The antibody Fv studied here covers one side of a putative anti-sigma regulatory factor, a serine/threonine protein kinase from Desulfocurvibacter africanus. The site consists of an exposed helix face, the turn at its end, and neighbouring strands and loops. All structures and outcomes below come from a structural model and, though plausible, have not been tested experimentally.

Target sequence: MAWLELPAGHESFPLLRDHILTRGAGLALTGEMLARIELVLEEMLVNVIEYAYPQPTRTGPGPVRVGCGLDDQGRFLLVIEDHGPAFNPLERPSPDVLASMDERQVGGLGIFLAQEMADALSYQRADDRNSLMAAFSPRLSVS

Starting Fv: VH: QVQLQQWGAGLLKPSETLSLTCGVYGESLKGYIWSWVRQPPGKRLEWIGEIFSPVATNYHPSLKSRVTISLDMSKNQFSLNLTSVTAADTAVYFCARLFGGPDNKSWPWGQGTLVTVSS VL: DIQMTQSPSFVSASVGDRVTITCRASQGIYNALAWYQQKPGKAPKLVIYAASNLGSGVPSRFSGSGSGTEFTLTISSLQPEDFATYYCQHYDGDSSFGQGTKLEIK

In silico complex, binder last:
């Protein structure tokens, strides 16, 4: 696993994105897969910014730690970790856009979009950390 | 074309610190994975570690306590420090660029530096 | 740690021969595998990255295949300049090299 830790803020996204996409490109992942990975990473980061550290300390927002590697099945694995209160974004109700749009917070659809873009998405709480994990199985191109 | 040129002291005594520098010419450091690899005489290549940014490093577990890889963006250089050397650290040391940026098909290596740790 | 095992350790072949070298990973690495050519006293040169992609300027007689744990490098018609030691490397975070395969002309 290759890890990068930065403050949980929108200004951290370019370095996180560039590191993860560079790793994915080294595996010759397609541009479409890299685009999906980027979208999932952005939504995972927005989730941490909004829910892990809603009121930053005097030294700034708390840390976010992003890692990538290969899982036991050889899938590209993307992991984001924070030290906020326990929060599983996968337990949120599906948005009913007709009934609840007026109460939507920023990023309310983002994690459901990540569930569509990743081949697997899972959550774990351990040792005062939230860990959200996404797996991506590259499809072979038709030659 | 990008070229990697490396320099540093090649003869060390036990307990000293190995310090090598790799200068990168023809391209910026930004956006690539930069690596150090060594080859003991007559043995296989041995990965030491890599760096993407000052906060994104990864080291071989057996060397992690002694190794530091650093970038100097202003000089377009990256470096290897390996503390507390012994005779087992005698090897040819290479710097290399892996994948990243706009060029993902050329992974150039430096010329190599023989480092000998005398008893 | 992922261990990389190459076979054979040594190949003696003639110009024009087809040569195949195998690399096995101790656990799945998907396609995170590179092949390098190293001549005596020189730095390694990239041949294949991501299991099957040719490096820049590498002749098309070189090809790579495999995924997961078993990978091959093939030279379809050996040339005199192909004498070297060949190494596989797994990468993406951690990395390690195979022990090498020395290819000599008969």
């Amino acid at each position: 696993m290759a890890w990068l830790e930065l403050p949980a803020g929108h200004e951290s996204f370019p370095l996180l994105r560039d590191h993860i996409l560079t790793r994915g490109a080294g595996l010759a992942l397609t541009g479409e897969m890299l685009a999906r990975i980027e979208l999932v990473l952005e939504e995972m980061l927005v989730n941490v910014i909004e829910y892990a550290y809603p009121q930053p300390t005097r030294t700034g927002p708390g840390p976010v730690r992003v890692g990538c590697g290969l899982d036991d099945q050889g899938r590209f694995l993307l992991v984001i970790e924070d030290h906020g209160p326990a929060f599983n974004p996968l337990e949120r109700p599906s948005p009913d856009v007709l009934a609840s749009m007026d109460e939507r917070q920023v990023g309310g659809l983002g994690i459901f979009l990540a569930q569509e873009m990743a081949d697997a998405l899972s959550y774990q709480r351990a040792d005062d950390r939230n860990s959200l994990m996404a797996a991506f199985s590259p499809r072979l191109s038709v030659s | 074309q990008v070229q990697l040129q490396q320099w540093g002291a090649g003869l060390l005594k036990p307990s000293e610190t190995l310090s090598l520098t790799c200068g990168v010419y023809g391209e910026s450091l930004k956006g690539y994975i930069w690596s150090w690899v060594r080859q003991p005489p007559g043995k296989r290549l041995e990965w030491i570690g890599e760096i993407f940014s000052p906060v994104a490093t990864n080291y071989h577990p057996s060397l992690k306590s002694r190794v530091t890889i650093s970038l100097d963006m202003s000089k377009n250089q990256f470096s290897l420090n390996l503390t507390s050397v012994t005779a087992a650290d005698t090897a040819v040391y290479f710097c290399a660029r892996l994948f990243g940026g706009p060029d993902n098909k050329s992974w150039p290596w430096g010329q190599g530096t023989l480092v000998t740790v005398s008893s | 740690d992922i261990q990389m095992t190459q076979s054979p350790s040594f190949v003696s072949a003639s110009v024009g021969d087809r040569v195949t070298i195998t690399c096995r990973a101790s656990q799945g690495i998907y396609n995170a595998l590179a092949w390098y050519q190293q001549k005596p006293g020189k730095a390694p040169k990239l041949v294949i990255y991501a299991a099957s992609n040719l490096g820049s300027g590498v002749p098309s007689r070189f090809s790579g295949s495999g995924s997961g744990t078993e990978f091959t490098l093939t030279i379809s018609s050996l040339q005199p300049e192909d004498f070297a030691t060949y190494y596989c490397q797994h990468y993406d975070g951690d990395s390690s090299f195979g022990q090498g395969t020395k290819l000599e002309i008969k």

Numbering is sequential along each chain. Antibody residues are marked VH or VL, and unmarked residues belong to the target. At the start, VH lies along the helix from Leu15 to Gly26, with VH Glu50 forming a salt bridge to Arg23. VL holds the helix end around Leu27 and reaches Leu70 on a strand.

## Variant 1

Predicted binding after VH L98F + VL N53P is better than that of the starting design. VH 98, in CDR-H3, makes no stable contact as either residue, while VL 53, in CDR-L2, only grazes Ala28 before and after. Elsewhere, VH Phe52 picks up Leu4. The benefit may be indirect, through loop shape, and cannot be assigned to either change. Both enter the baseline.

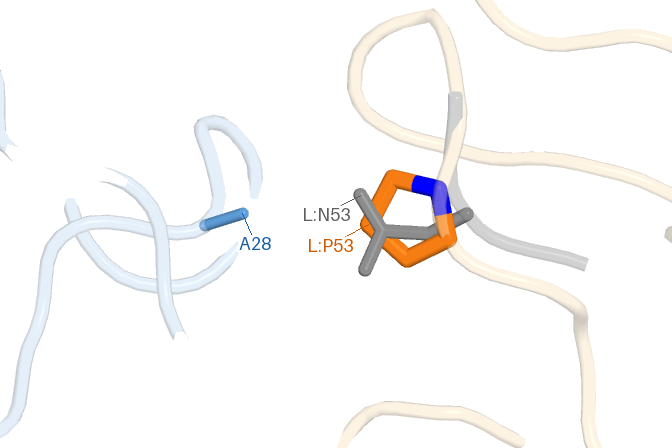
VL N53P beside Ala28, with the old side chain gray, the new one orange and target residues blue. Dashes in these pictures mark polar contacts in a single prediction; the text goes by what most predictions agree on, which may be fewer bonds.

## Variant 2

The modelled effect of VL Y49S on binding is detrimental. This framework tyrosine brushes Ala25, Gly26 and Ala28. Serine loses those contacts, and neighbouring VL Ala50 comes off Ala28 too. The ring probably fills space over the helix end that a short polar group leaves empty. The baseline keeps tyrosine.

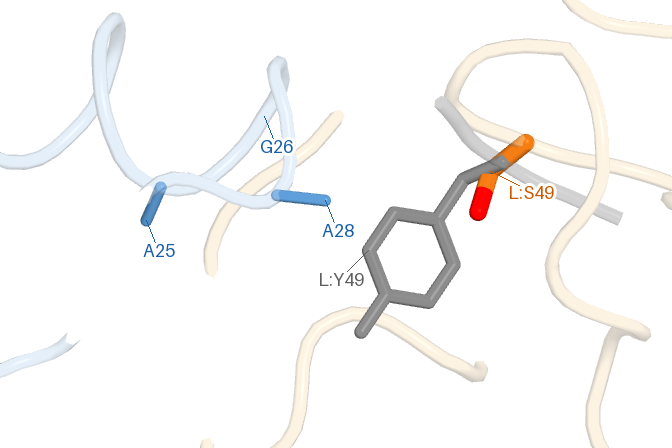
VL Y49S with Ala25, Gly26 and Ala28.

## Variant 3

For VH F52W + VH F99Y + VL Y30L + VL P53T, the model predicts severely impaired binding, with no reliable placement of the Fv. In the baseline, VH Phe52 lies against Leu4, Leu15, Asp18 and His19, VH Phe99 against Gly26, and VL Tyr30 against Leu70 and Gly74, while VL Pro53 skims Ala28. Enlarging well-seated rings could crowd the helix, but no single cause can be isolated. None of these changes is kept.

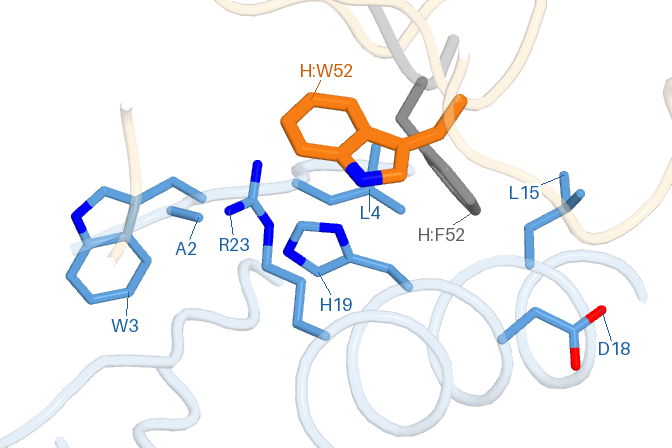
VH F52W amid Leu4, Leu15, Asp18, His19 and Arg23.

## Variant 4

With VL N31Q + VL Y91A, binding is expected to be far worse than the baseline's, and the docking becomes uncertain. VL Asn31 and VL Tyr91 hydrogen-bond to the backbone of Leu27 and Gly26 respectively, and the tyrosine ring rests on both. Helix ends typically expose carbonyls that need precisely placed donors. Glutamine may overshoot, and alanine offers neither hydroxyl nor ring. Either could be responsible, and both are dropped.

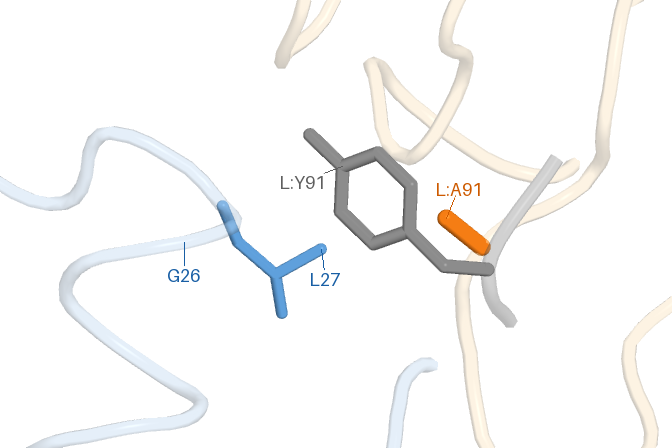
VL Y91A next to Gly26 and Leu27.

## Variant 5

The predicted effect of VH F52R + VH F99I is strongly unfavorable, leaving no trustworthy complex. Arginine brings a charge to the leucine-lined patch that VH Phe52 covers, and branched isoleucine may sit poorly where VH Phe99 meets Gly26. Their separate costs are unknown, and both phenylalanines stay.

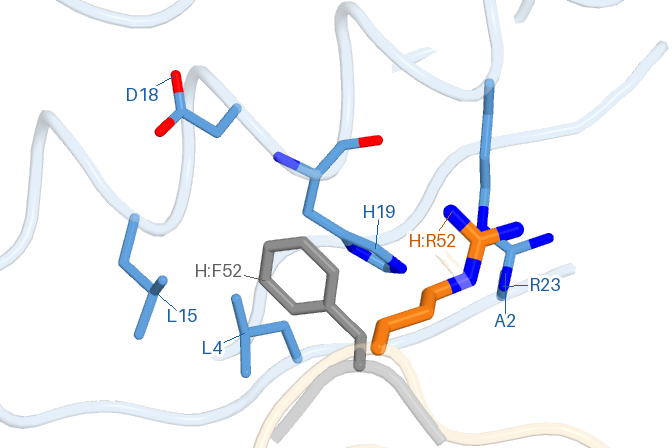
VH F52R, laid onto the baseline pose, near Leu4, Leu15, Asp18, His19 and Arg23.

## Variant 6

For VL D92F alone, the model gives greatly weakened binding and cannot settle on a pose. VL Asp92, in CDR-L3, rests against Leu70, so a hydrophobic replacement might seem suitable. The ring may be too bulky, or the carboxylate may matter in a way this contact does not reveal. Aspartate remains.

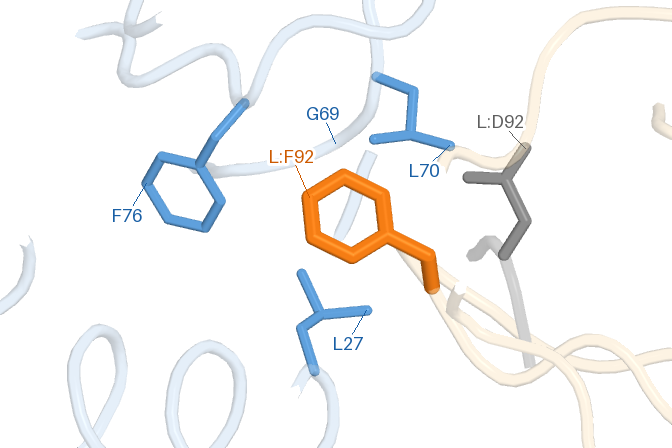
VL D92F with Leu27, Gly69, Leu70 and Phe76.

## Variant 7

Computed binding after VL D92L is also far below the baseline's, again without a dependable pose. Leucine is much nearer aspartate in size and shape, so bulk alone is an unlikely explanation. The position seems to prefer a polar or acidic group despite facing Leu70. The baseline stands.

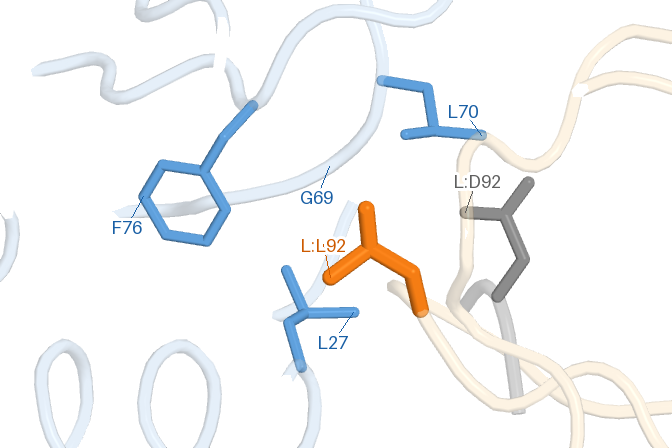
VL D92L with Leu27, Gly69, Leu70 and Phe76.

## Variant 8

VH I33W + VH E50Y + VL A32I + VL D92V has a sharply detrimental predicted effect, and the binding mode is unresolved. Tryptophan adds bulk where VH Ile33 fits against His19, Thr22 and Arg23, and tyrosine cannot form the Arg23 salt bridge. VL Ala32, which lightly touches Leu27 and Leu70, grows, and VL 92 again turns hydrophobic. Any of these could contribute, and all are discarded.

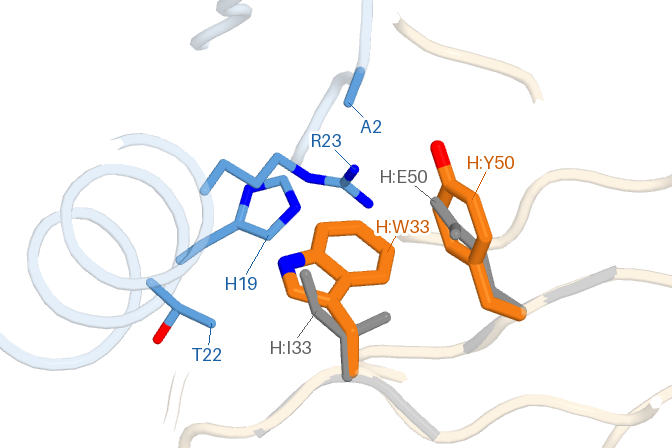
VH I33W + VH E50Y, laid onto the baseline pose, near His19, Thr22 and Arg23.

## Variant 9

For VH G101I + VH D103E + VH N104D + VL D92E, the model predicts improved binding. The new side chains touch little: VH Ile101 skims Ala25, VH 103 stays clear, and VL Glu92 keeps its charge with a lighter touch on Leu70. VH Asp104 even gives up the asparagine's packing and backbone hydrogen bond at Ala25.

The gains appear in unchanged CDR-H3 residues. VH Pro102 now sits on Ala25 and Leu34, and the VH Gly100 backbone hydrogen-bonds to Thr22, while the VH Gly31 bond to Thr22 and the VL Tyr91 packing on Leu27 disappear. A reseated loop probably explains the benefit, though no one change can be credited. All four join the baseline.

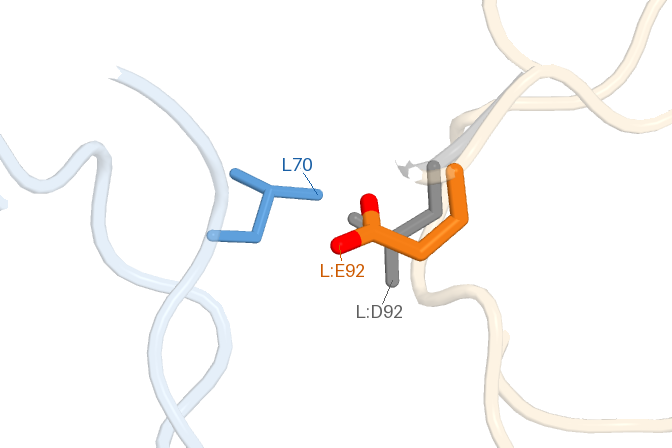
VL D92E beside Leu70.

## Variant 10

Modelled binding after VH P102G + VL Y30L + VL N31Y + VL S52P is much worse than the baseline's. Glycine abandons Ala25 and Leu34, and VH Gly100 releases Thr22. VL Leu30 still covers Leu70 but cannot make the hydrogen bonds that the baseline tyrosine now forms with the Asp71 and Asp72 backbone. VL Tyr31 trades the Leu27 hydrogen bond for packing on Pro138 and Leu140, and VL 52 loses a faint contact with Ser141. The new packing apparently does not repay these losses, and the set is dropped.

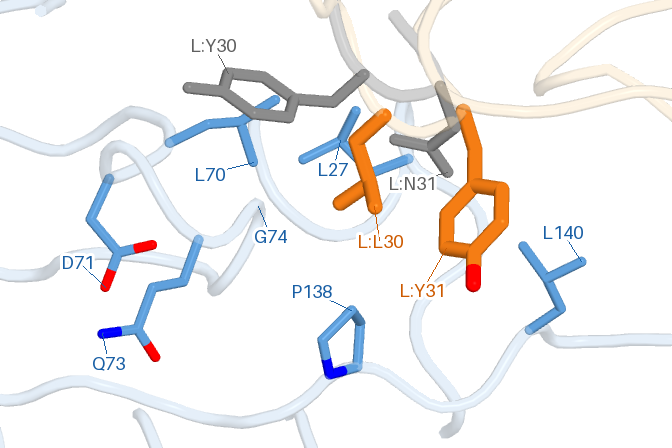
VL Y30L + VL N31Y with Leu27, Leu70, Asp71, Gly74, Pro138 and Leu140.

## Variant 11

The computed effect of VL S52Q on binding is favorable. The CDR-L2 serine just reaches Ser141, and glutamine makes no lasting contact at all, so the contacts do not explain the gain. Glutamine is carried forward.

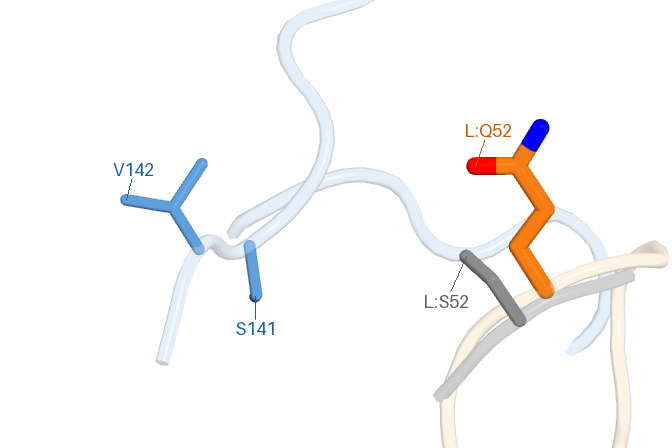
VL S52Q near Ser141 and Val142.

## Variant 12

For VH P102A, the model predicts heavily impaired binding. Alanine loses Ala25 and Leu34, and the VH Gly100 bond to Thr22 goes, as it did in the glycine variant. VH Phe52 leaves Leu4 and VL Tyr49 leaves Ala28, despite some new VH packing on Leu15 and Thr22. Proline probably both supplies a nonpolar surface and holds the loop in shape. It stays.

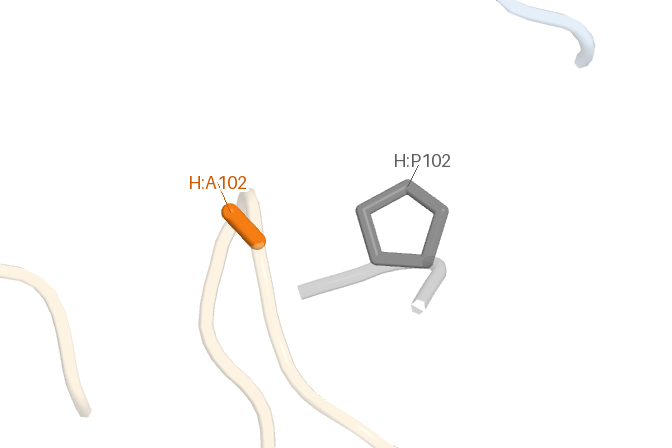
VH P102A, with the old Fv laid onto the new pose and no target residue close enough to draw.

## Variant 13

Expected binding after VH Y32P + VH I101V + VL Y49L + VL E92Y falls far short of the baseline's, with no credible docking. VH Tyr32 and VH Ile101 only graze Thr22 and Ala25 respectively, although proline could distort CDR-H1. VL Tyr49 now rests on Ala28, and VL Glu92 hydrogen-bonds to the Met1 backbone. Losing that ring and that acid fits earlier results, but the causes are mixed. Nothing is retained.

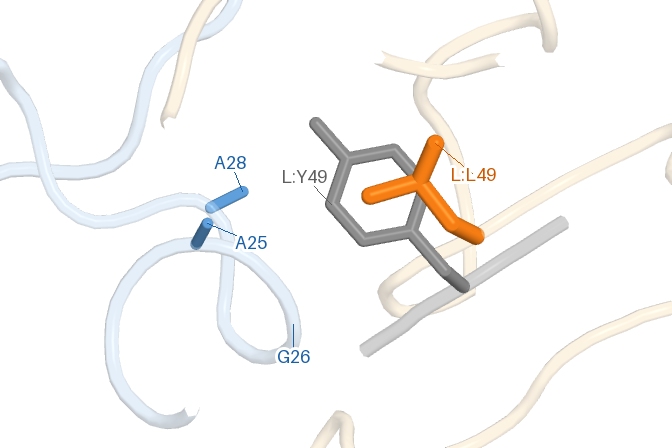
VL Y49L with Ala25, Gly26 and Ala28.

## Variant 14

The predicted effect of VH E50Q + VH F98Y is severely detrimental, and the Fv has no well-defined position. Glutamine keeps the shape of VH Glu50 but lacks the charge that pairs with Arg23. That is the likelier cause, since VH Phe98 hardly meets Thr22, but the added hydroxyl cannot be ruled out. The baseline is unchanged.

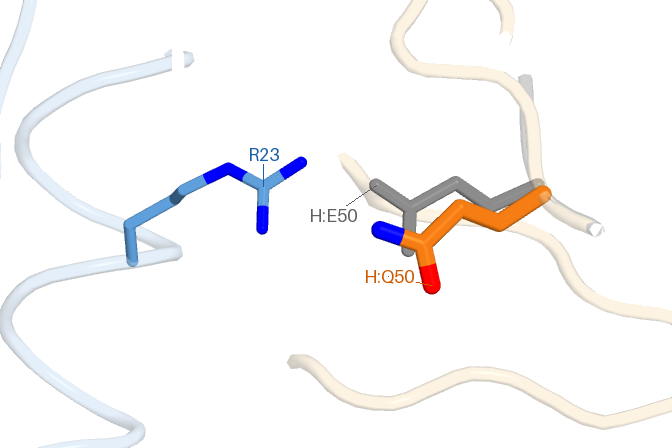
VH E50Q, laid onto the baseline pose, opposite Arg23.

## What this target wants

The best design is variant 11, with far better predicted binding than the start and a confidently modelled interface. It carries VH L98F + G101I + D103E + N104D and VL S52Q + N53P + D92E.

Final Fv: VH: QVQLQQWGAGLLKPSETLSLTCGVYGESLKGYIWSWVRQPPGKRLEWIGEIFSPVATNYHPSLKSRVTISLDMSKNQFSLNLTSVTAADTAVYFCARFFGIPEDKSWPWGQGTLVTVSS VL: DIQMTQSPSFVSASVGDRVTITCRASQGIYNALAWYQQKPGKAPKLVIYAAQPLGSGVPSRFSGSGSGTEFTLTISSLQPEDFATYYCQHYEGDSSFGQGTKLEIK

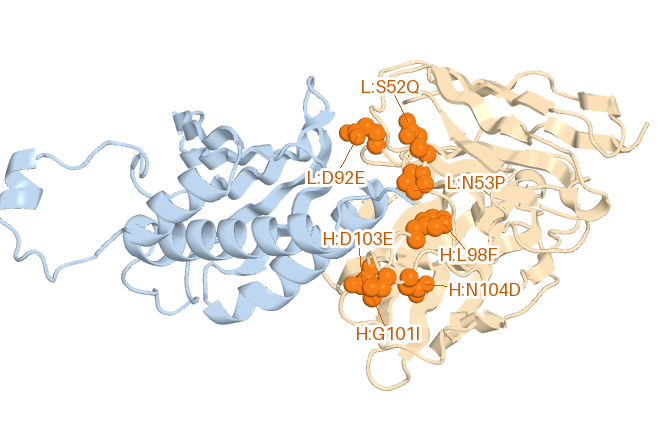
The final complex, with the target pale blue, the Fv pale orange and side chains that differ from the start as orange spheres.

Along the helix, the predictions favor an acid at VH 50 for Arg23, a compact hydrophobe at VH 33, and phenylalanines at VH 52, over Leu4 and Leu15, and VH 99, over Gly26. Around its end, they favor VL Asn31 and VL Tyr91 as backbone hydrogen-bond partners, and VL Tyr30 against Leu70. These preferences rest on contacts and combined changes.

Single changes give firmer support to VH Pro102 on Ala25 and Leu34, a large side chain such as tyrosine at VL 49, and a polar, probably acidic, residue at VL 92. The predictions argue against shrinking the first two, making the third hydrophobic, or trading the salt bridge and backbone hydrogen bonds for bulk. The modelled gains come from changes in CDR-H3 and at the interface rim that leave these anchors' chemistry intact.